Nanobody Recognition of a Helical Surface on Hemerythrin

The surface of hemerythrin covered by this nanobody is formed mainly by two helices and the nearby N-terminal segment. One helix presents a hydrophobic patch bordered by aspartates, while the other offers mostly polar and basic side chains. All structures and binding outcomes described here come from computer prediction rather than experiment.

Target sequence: MGFEIPEPFVWDESFMVFYEELDEEHKGLFQACFDMSKDKTSKKALEKFQQVISDHFVNEETYMIRAIYPALMPHKRQHDAFLHKIEDWEAPVSDVDVIFAKDWLVNHIKTTDFKYIGKLYHAKGVTDR

Starting nanobody sequence: EVQLVESGGGLVQAGESLRLSCAASGSIANAEFLGWYRQPPGKQREGVAAILRSGKTYYAESVKGRFAISKANAKNTVYLQMNSLRPEDTAVYYCKVILGYHEYWGQGTQVTVSS

Structure prediction before any mutation:
């Protein structure tokens, strides 16, 4: 079952994973995707989206490493697959590809990321808040 | 592990309709993404239509109101109904399916719309 894509595409508290830095990064993913969707001809907006995604995946995986999270590998496989899919995108980005990215973000957070709630508490600074 | 075969392309006059089919070798009922893409001559491939796991459909602005994507899970087939075709719709059309971690593409079917 898929999750509703918010309109406008903005992070809300239904996406919260309860790790302050990761929640802030998720807000940034929504913002970068929204900005790309509003100017699909902008190479800069596309590259920003790709960069923010990549940086977030590295940091999120680091949280999982520090917590010795058992499902790190299947989680990382989803990250790598998404990066591979978007790495060859060129501006102008199609409406369909933007929808693919939005849907992926929503479902990834609410299915895969939600599984780590309460399980990343070993990493200092991840579980502080 | 999933193979996709597109069919239904051809040469048509502007204003006519075509229906494309994409037959999958395995179940598409749980696919995260079912989509149609097209590559016009000398241009990059672009997304045309999609069905998400929720069942919601999305379209490129250039085809809204003219094209309709649908699926038949029992037949493992994705369709693209293309109405009011224009010469600029001329392209090779590809279907794409995402199941789990894997992305699958068909080999494409040519659609040519003459004025």
């Amino acid at each position: 079952m898929g999750f509703e894509i918010p309109e406008p595409f903005v992070w809300d508290e239904s996406f919260m994973v309860f790790y302050e830095e990761l929640d802030e990064e998720h807000k940034g993913l929504f913002q970068a995707c929204f900005d790309m969707s509003k100017d699909k001809t902008s190479k800069k907006a596309l590259e920003k989206f790709q960069q923010v995604i990549s940086d977030h995946f590295v940091n999120e995986e680091t949280y999982m490493i520090r917590a010795i999270y058992p499902a790190l590998m299947p989680h990382k496989r989803q990250h790598d697959a998404f990066l591979h899919k978007i790495e060859d995108w060129e501006a102008p980005v199609s409406d369909v590809d933007v929808i693919f990215a939005k849907d992926w973000l929503v479902n990834h957070i609410k299915t895969t990321d939600f599984k780590y709630i309460g399980k990343l508490y070993h990493a200092k600074g991840v579980t502080d808040r | 592990e999933v193979q996709l075969v597109e069919s239904g392309g051809g040469l048509v006059q502007a204003g006519e309709s075509l229906r494309l089919s994409c037959a999958a070798s395995g179940s598409i009922a749980n696919a995260e993404f079912l989509g149609w893409y097209r590559q016009p001559p000398g241009k990059q491939r672009e997304g045309v239509a999609a069905i998400l796991r929720s069942g919601k459909t999305y379209y490129a602005e250039s085809v809204k109101g003219r094209f309709a994507i649908s699926k038949a899970n029992a037949k493992n087939t994705v369709y693209l109904q293309m109405n009011s075709l224009r010469p600029e719709d001329t392209a090779v059309y590809y279907c794409k399916v995402i199941l789990g971690y894997h992305e699958y593409w068909g080999q494409g079917t040519q659609v040519t719309v003459s004025s």

Residues are numbered sequentially along each chain, without an antibody numbering scheme. In the starting model, binder residues F33 in CDR1 and L52 and Y58 in CDR2 cover the target's V96, I99 and F100, and framework residue Y37 hydrogen-bonds to the target's D97. Also in CDR2, R53 and S54 lie against the target's N-terminus, and K56 forms a salt bridge with the target's E4. In CDR3, I98 reaches the target's K85 and F100, while Y101 and E103 meet the polar helix.

Each design makes one replacement in the nanobody and is compared with the parent sequence, meaning the best sequence found up to that point.

Design 1. F33Y, in CDR1, is predicted to diminish binding. The binder's phenylalanine rests against the target's V96 and F100, whereas the tyrosine variant cannot be placed on the target with confidence. Tyrosine adds only a hydroxyl group, but that group needs both room and a hydrogen-bonding partner, which this hydrophobic patch may not supply. The parent sequence keeps F33.

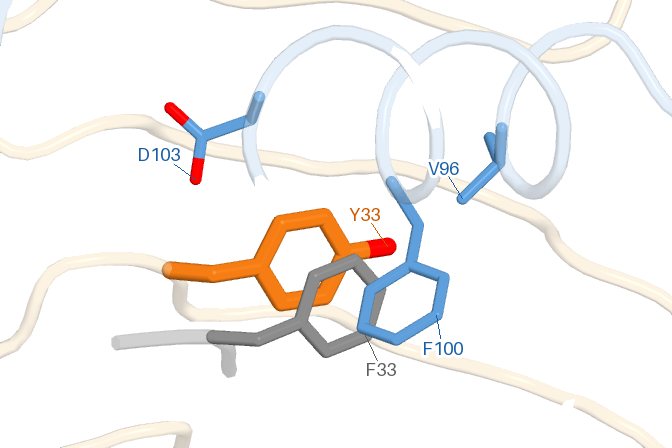
F33Y beside target residues V96, F100 and D103, with the old side chain in gray, the new one in orange and the target's residues in blue. Each close-up shows one of several predicted models, with close polar atoms joined by dashes; the text goes by what most predictions agree on, which may be fewer bonds.

Design 2. L99G, in CDR3, is predicted to boost binding. Neither leucine nor glycine makes a lasting contact with the target here, so the contacts do not explain the gain. Glycine permits backbone angles that other residues disfavor, and it may let the loop settle more comfortably. L99G enters the parent sequence.

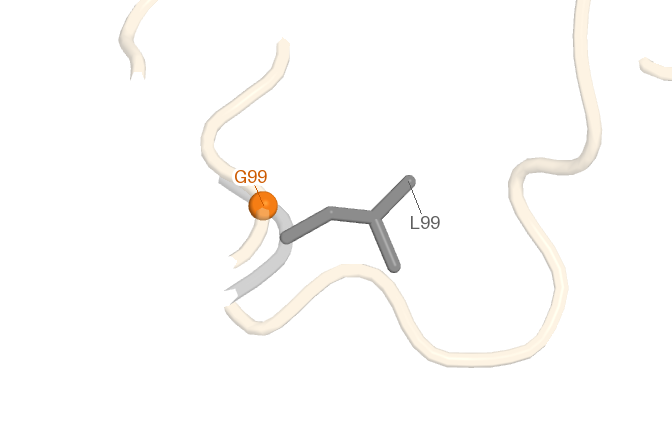
L99G, with no target residue near enough to be drawn.

Design 3. R53S, in CDR2, is predicted to diminish binding sharply. The arginine lies against the target's M1, and with serine the model finds no dependable binding arrangement. A long side chain may help seat CDR2 against the target's N-terminus, although so modest a contact hardly accounts for so large a loss. R53 is retained.

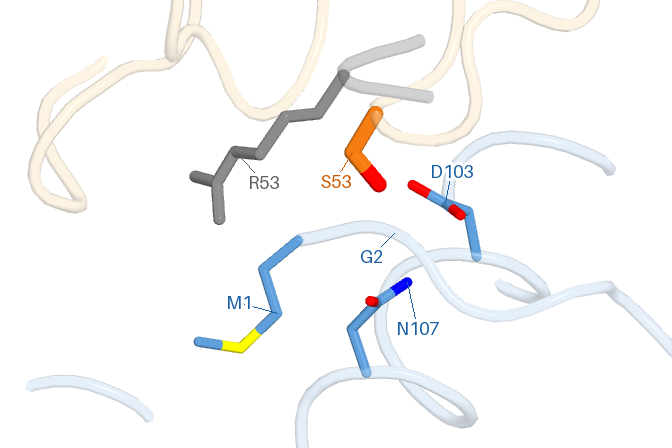
R53S with target residues M1, G2, D103 and N107.

Design 4. With Y101S, in CDR3, binding is predicted to diminish. The parent's tyrosine hydrogen-bonds to the target's R77 and lies along R77 and Q78. Serine gives up these contacts for a backbone hydrogen bond with the target's K85, and the salt bridge between the binder's K56 and the target's E4 also disappears. Serine still has a hydroxyl group, so the loss probably reflects the missing ring, which provides reach and a broad surface against long polar side chains. Y101 stays.

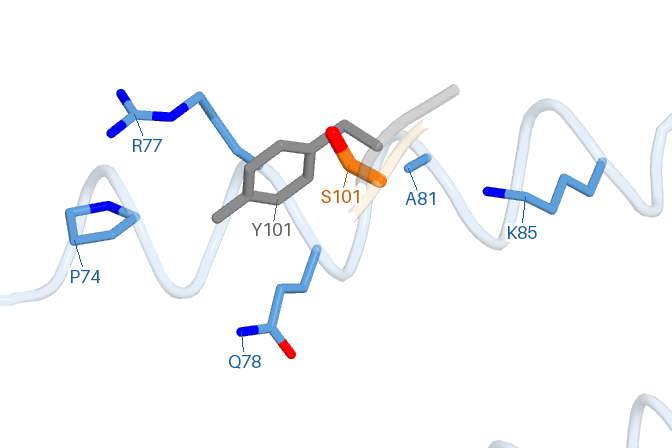
Y101S with target residues P74, R77, Q78, A81 and K85.

Design 5. The CDR2 replacement T57A is predicted to boost binding. Neither residue touches the target consistently, and the neighboring K56 actually loses its salt bridge with the target's E4. The contacts therefore leave the gain unexplained, though they suggest that this salt bridge is dispensable. The parent sequence now carries T57A/L99G.

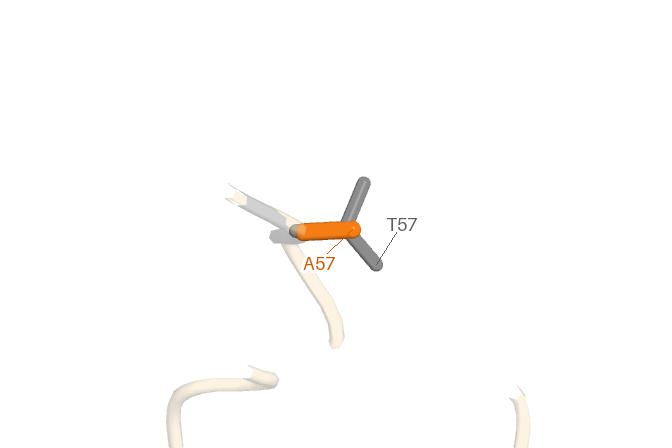
T57A, with no target residue within drawing distance.

Design 6. L52Y, in CDR2, is predicted to diminish binding greatly. Leucine fits against the target's I99 and D103, at the edge of the hydrophobic patch, but the tyrosine variant has no reliable modelled position on the target. A larger, rigid ring plausibly crowds a space that suits a branched aliphatic side chain. The replacement is discarded.

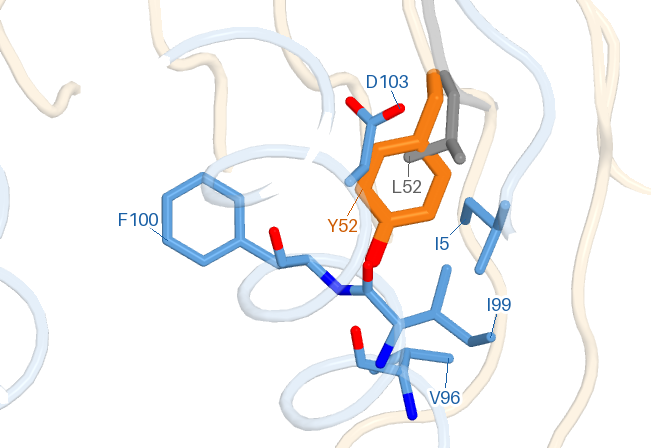
L52Y, overlaid on the earlier design's pose, with target residues I5, V96, I99, F100 and D103.

Design 7. Y58I, also in CDR2, is predicted to diminish binding by a wide margin. The tyrosine covers the target's I99, and with isoleucine the placement of the nanobody becomes uncertain. Hydrophobicity alone is evidently not enough: the shorter, β-branched side chain probably cannot reproduce the reach and flat face of the ring. The parent sequence keeps Y58.

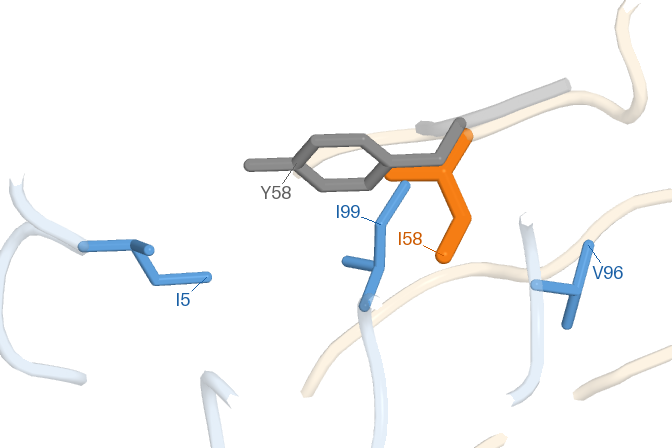
Y58I with target residues I5, V96 and I99.

Design 8. For L52F, the prediction is that binding diminishes severely. The binder's leucine again gives up its place against the target's I99 and D103, and no trustworthy complex emerges. Because phenylalanine lacks the hydroxyl group of tyrosine yet also fares badly, the likely difficulty in both variants is the size and shape of the ring. L52 remains.

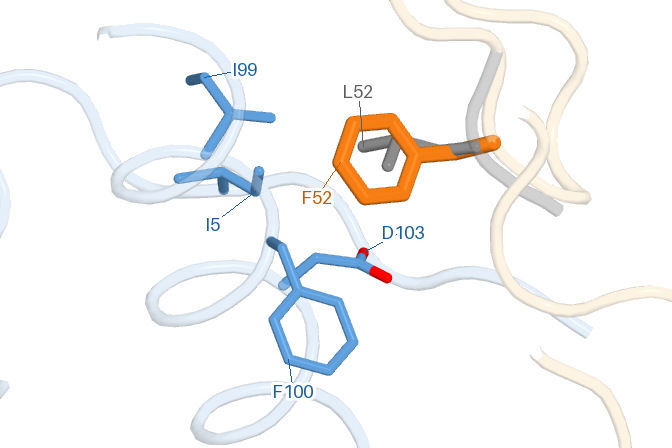
L52F, superimposed on the earlier design's pose, with target residues I5, I99, F100 and D103.

Design 9. R53P is predicted to diminish binding steeply. Where arginine lies against the target's M1, proline only grazes M1, G2 and D103. Like serine, proline lacks the length and positive charge of arginine. It also restricts the backbone and removes an amide hydrogen, which may distort CDR2 next to the sensitive L52. R53 is again retained.

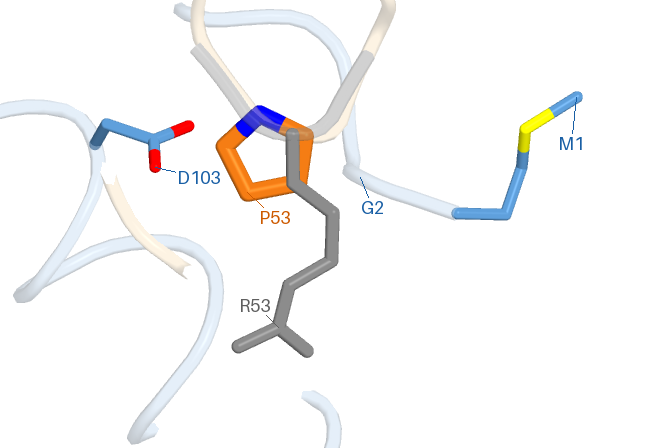
R53P with target residues M1, G2 and D103.

Design 10. H102Y, in CDR3, is predicted to boost binding. Histidine makes no sustained contact, and tyrosine only brushes the target's K85. The more telling change is nearby, where the binder's G99 and G100 gain backbone hydrogen bonds with K85. Meanwhile, the binder's Q44 loses a hydrogen bond to the backbone of the target's P92, and R53 loosens its contact with the target's M1. The tyrosine appears to act indirectly, perhaps by favoring a CDR3 shape that presents its backbone to the lysine. The parent sequence becomes T57A/L99G/H102Y.

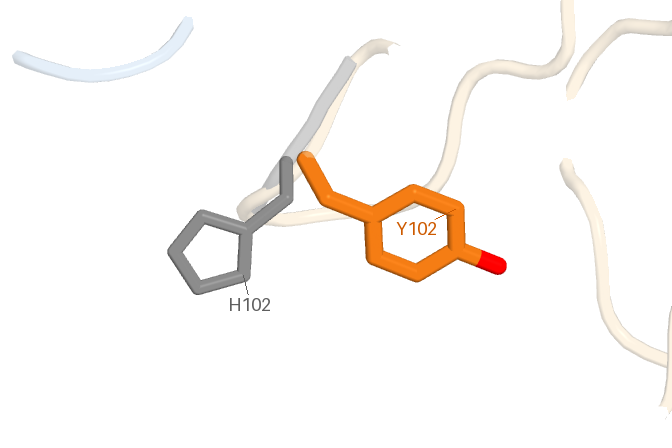
H102Y, with no target residue close enough to be shown.

Design 11. L34M, in CDR1, is predicted to leave binding essentially unchanged. Neither side chain has a persistent contact with the target. This position usually points into the core of a nanobody, where one medium-sized hydrophobic residue can often stand in for another. With no clear gain, the parent sequence keeps L34.

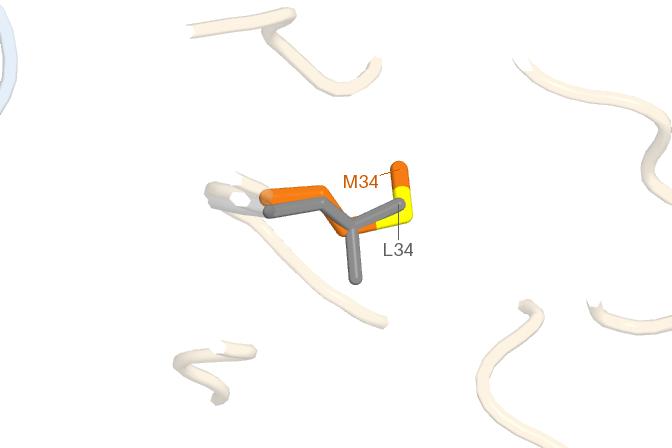
L34M, with no target residue near enough to appear.

Design 12. The CDR3 replacement E103I is predicted to boost binding. The binder's glutamate makes only glancing contact with the target's K85, whereas isoleucine sits against both H84 and K85. In addition, the binder's E32 in CDR1 gains a salt bridge with K85. A lysine has a hydrocarbon stem as well as a charged tip, and a reasonable inference is that isoleucine covers the stem while E32 pairs with the tip. E103I joins the parent sequence.

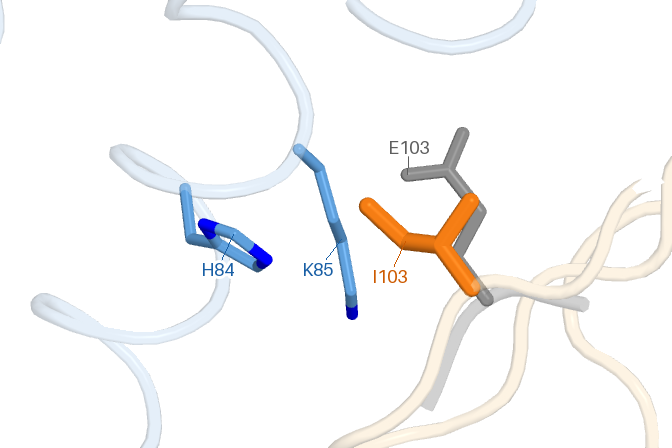
E103I with target residues H84 and K85.

Design 13. G99S is predicted to diminish binding. The binder's glycine forms a backbone hydrogen bond with the target's K85, while serine holds no regular contact. A new contact between the binder's E32 and the target's F100 does not make up the difference. Even a small side chain may disfavor the loop shape that brings the backbone to K85. G99 is kept.

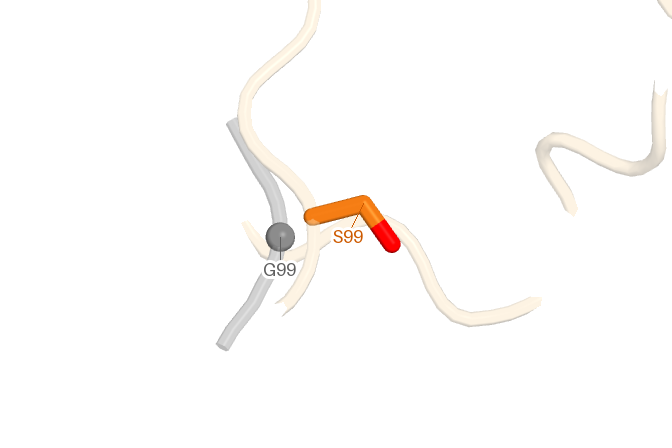
G99S, with no target residue within range of the drawing.

Design 14. With G99D, binding is likewise predicted to diminish. The backbone hydrogen bond to the target's K85 is lost, and the aspartate forms no stable salt bridge in its place. The binder's E32 gains contact with the target's F100, and its E61 gains a backbone hydrogen bond with the target's D95, without offsetting the loss. Glycine has now outperformed leucine, serine and aspartate, which points to a need for backbone freedom or minimal bulk. The parent sequence is unchanged.

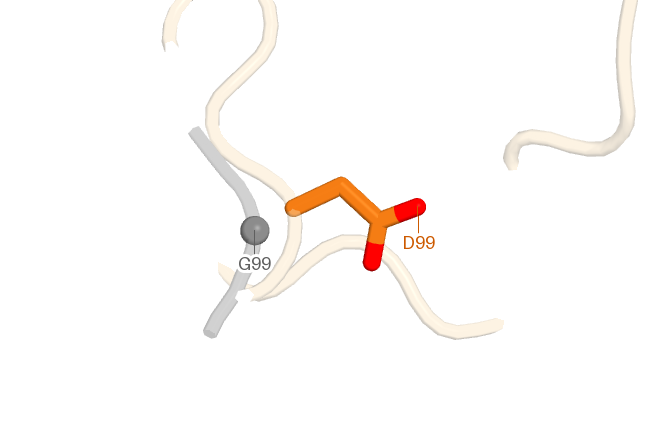
G99D, with no target residue close enough to be drawn.

Design 15. R53S, made this time in the T57A/L99G/H102Y/E103I parent sequence, is predicted to diminish binding, though less drastically than in design 3. The arginine now only skims the target's M1. Serine forms a hydrogen bond with the target's D103, and the binder's E32 gains contact with the target's F100, so the contacts alone do not explain the loss. Arginine's positive charge may suit the acidic surroundings, which would fit both serine results and the proline result. The milder penalty may reflect better anchoring by CDR3. R53 stays.

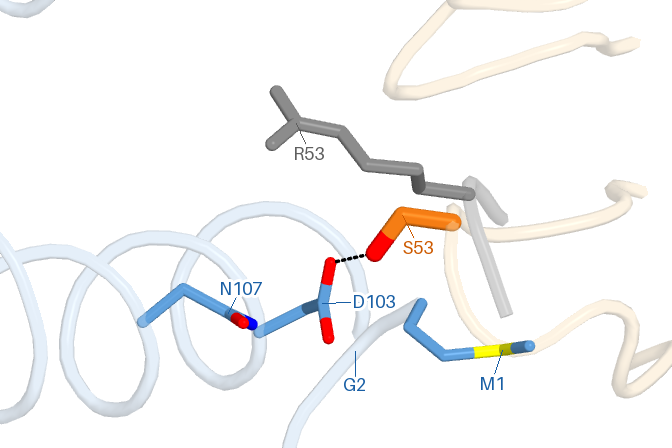
R53S in the later parent sequence, with target residues M1, G2, D103 and N107.

The best sequence overall is design 12, which carries T57A/L99G/H102Y/E103I. It is predicted to bind far better than the starting nanobody, and its interface is modelled with confidence.

Final nanobody sequence: EVQLVESGGGLVQAGESLRLSCAASGSIANAEFLGWYRQPPGKQREGVAAILRSGKAYYAESVKGRFAISKANAKNTVYLQMNSLRPEDTAVYYCKVIGGYYIYWGQGTQVTVSS

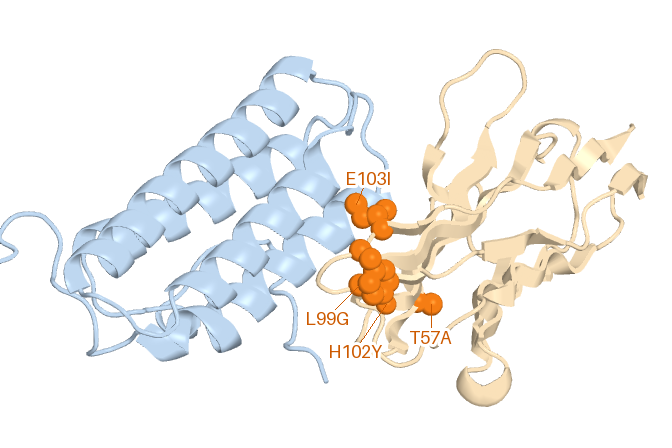
The whole final complex, with the target in pale blue, the binder in pale orange and the side chains that differ from the start as orange spheres.

The predictions favor a binder that fits closely over the target's V96, I99 and F100. On the nanobody, this means phenylalanine at 33, leucine at 52 and tyrosine at 58. They are supported by A50 and Y37 against the target's V96, with Y37 also hydrogen-bonding to the target's D97, and by I98 against the target's F100 and K85, although these supporting positions were not varied.

On the other helix, the predictions favor surrounding the target's K85 with complementary chemistry: backbone hydrogen bonds from binder glycines 99 and 100, a hydrophobic isoleucine at 103 that also meets the target's H84, and a salt bridge from the binder's E32. The binder's Y101 extends this surface over the target's R77 and A81. Alanine at binder position 57, tyrosine at 102 and arginine at 53 are also preferred, despite making little or no direct contact.

The changes to avoid in the binder, according to these predictions, are an added hydroxyl group at 33, an aromatic ring at 52, loss of the tyrosine ring at 58 or 101, serine or proline at 53, and a side chain at 99.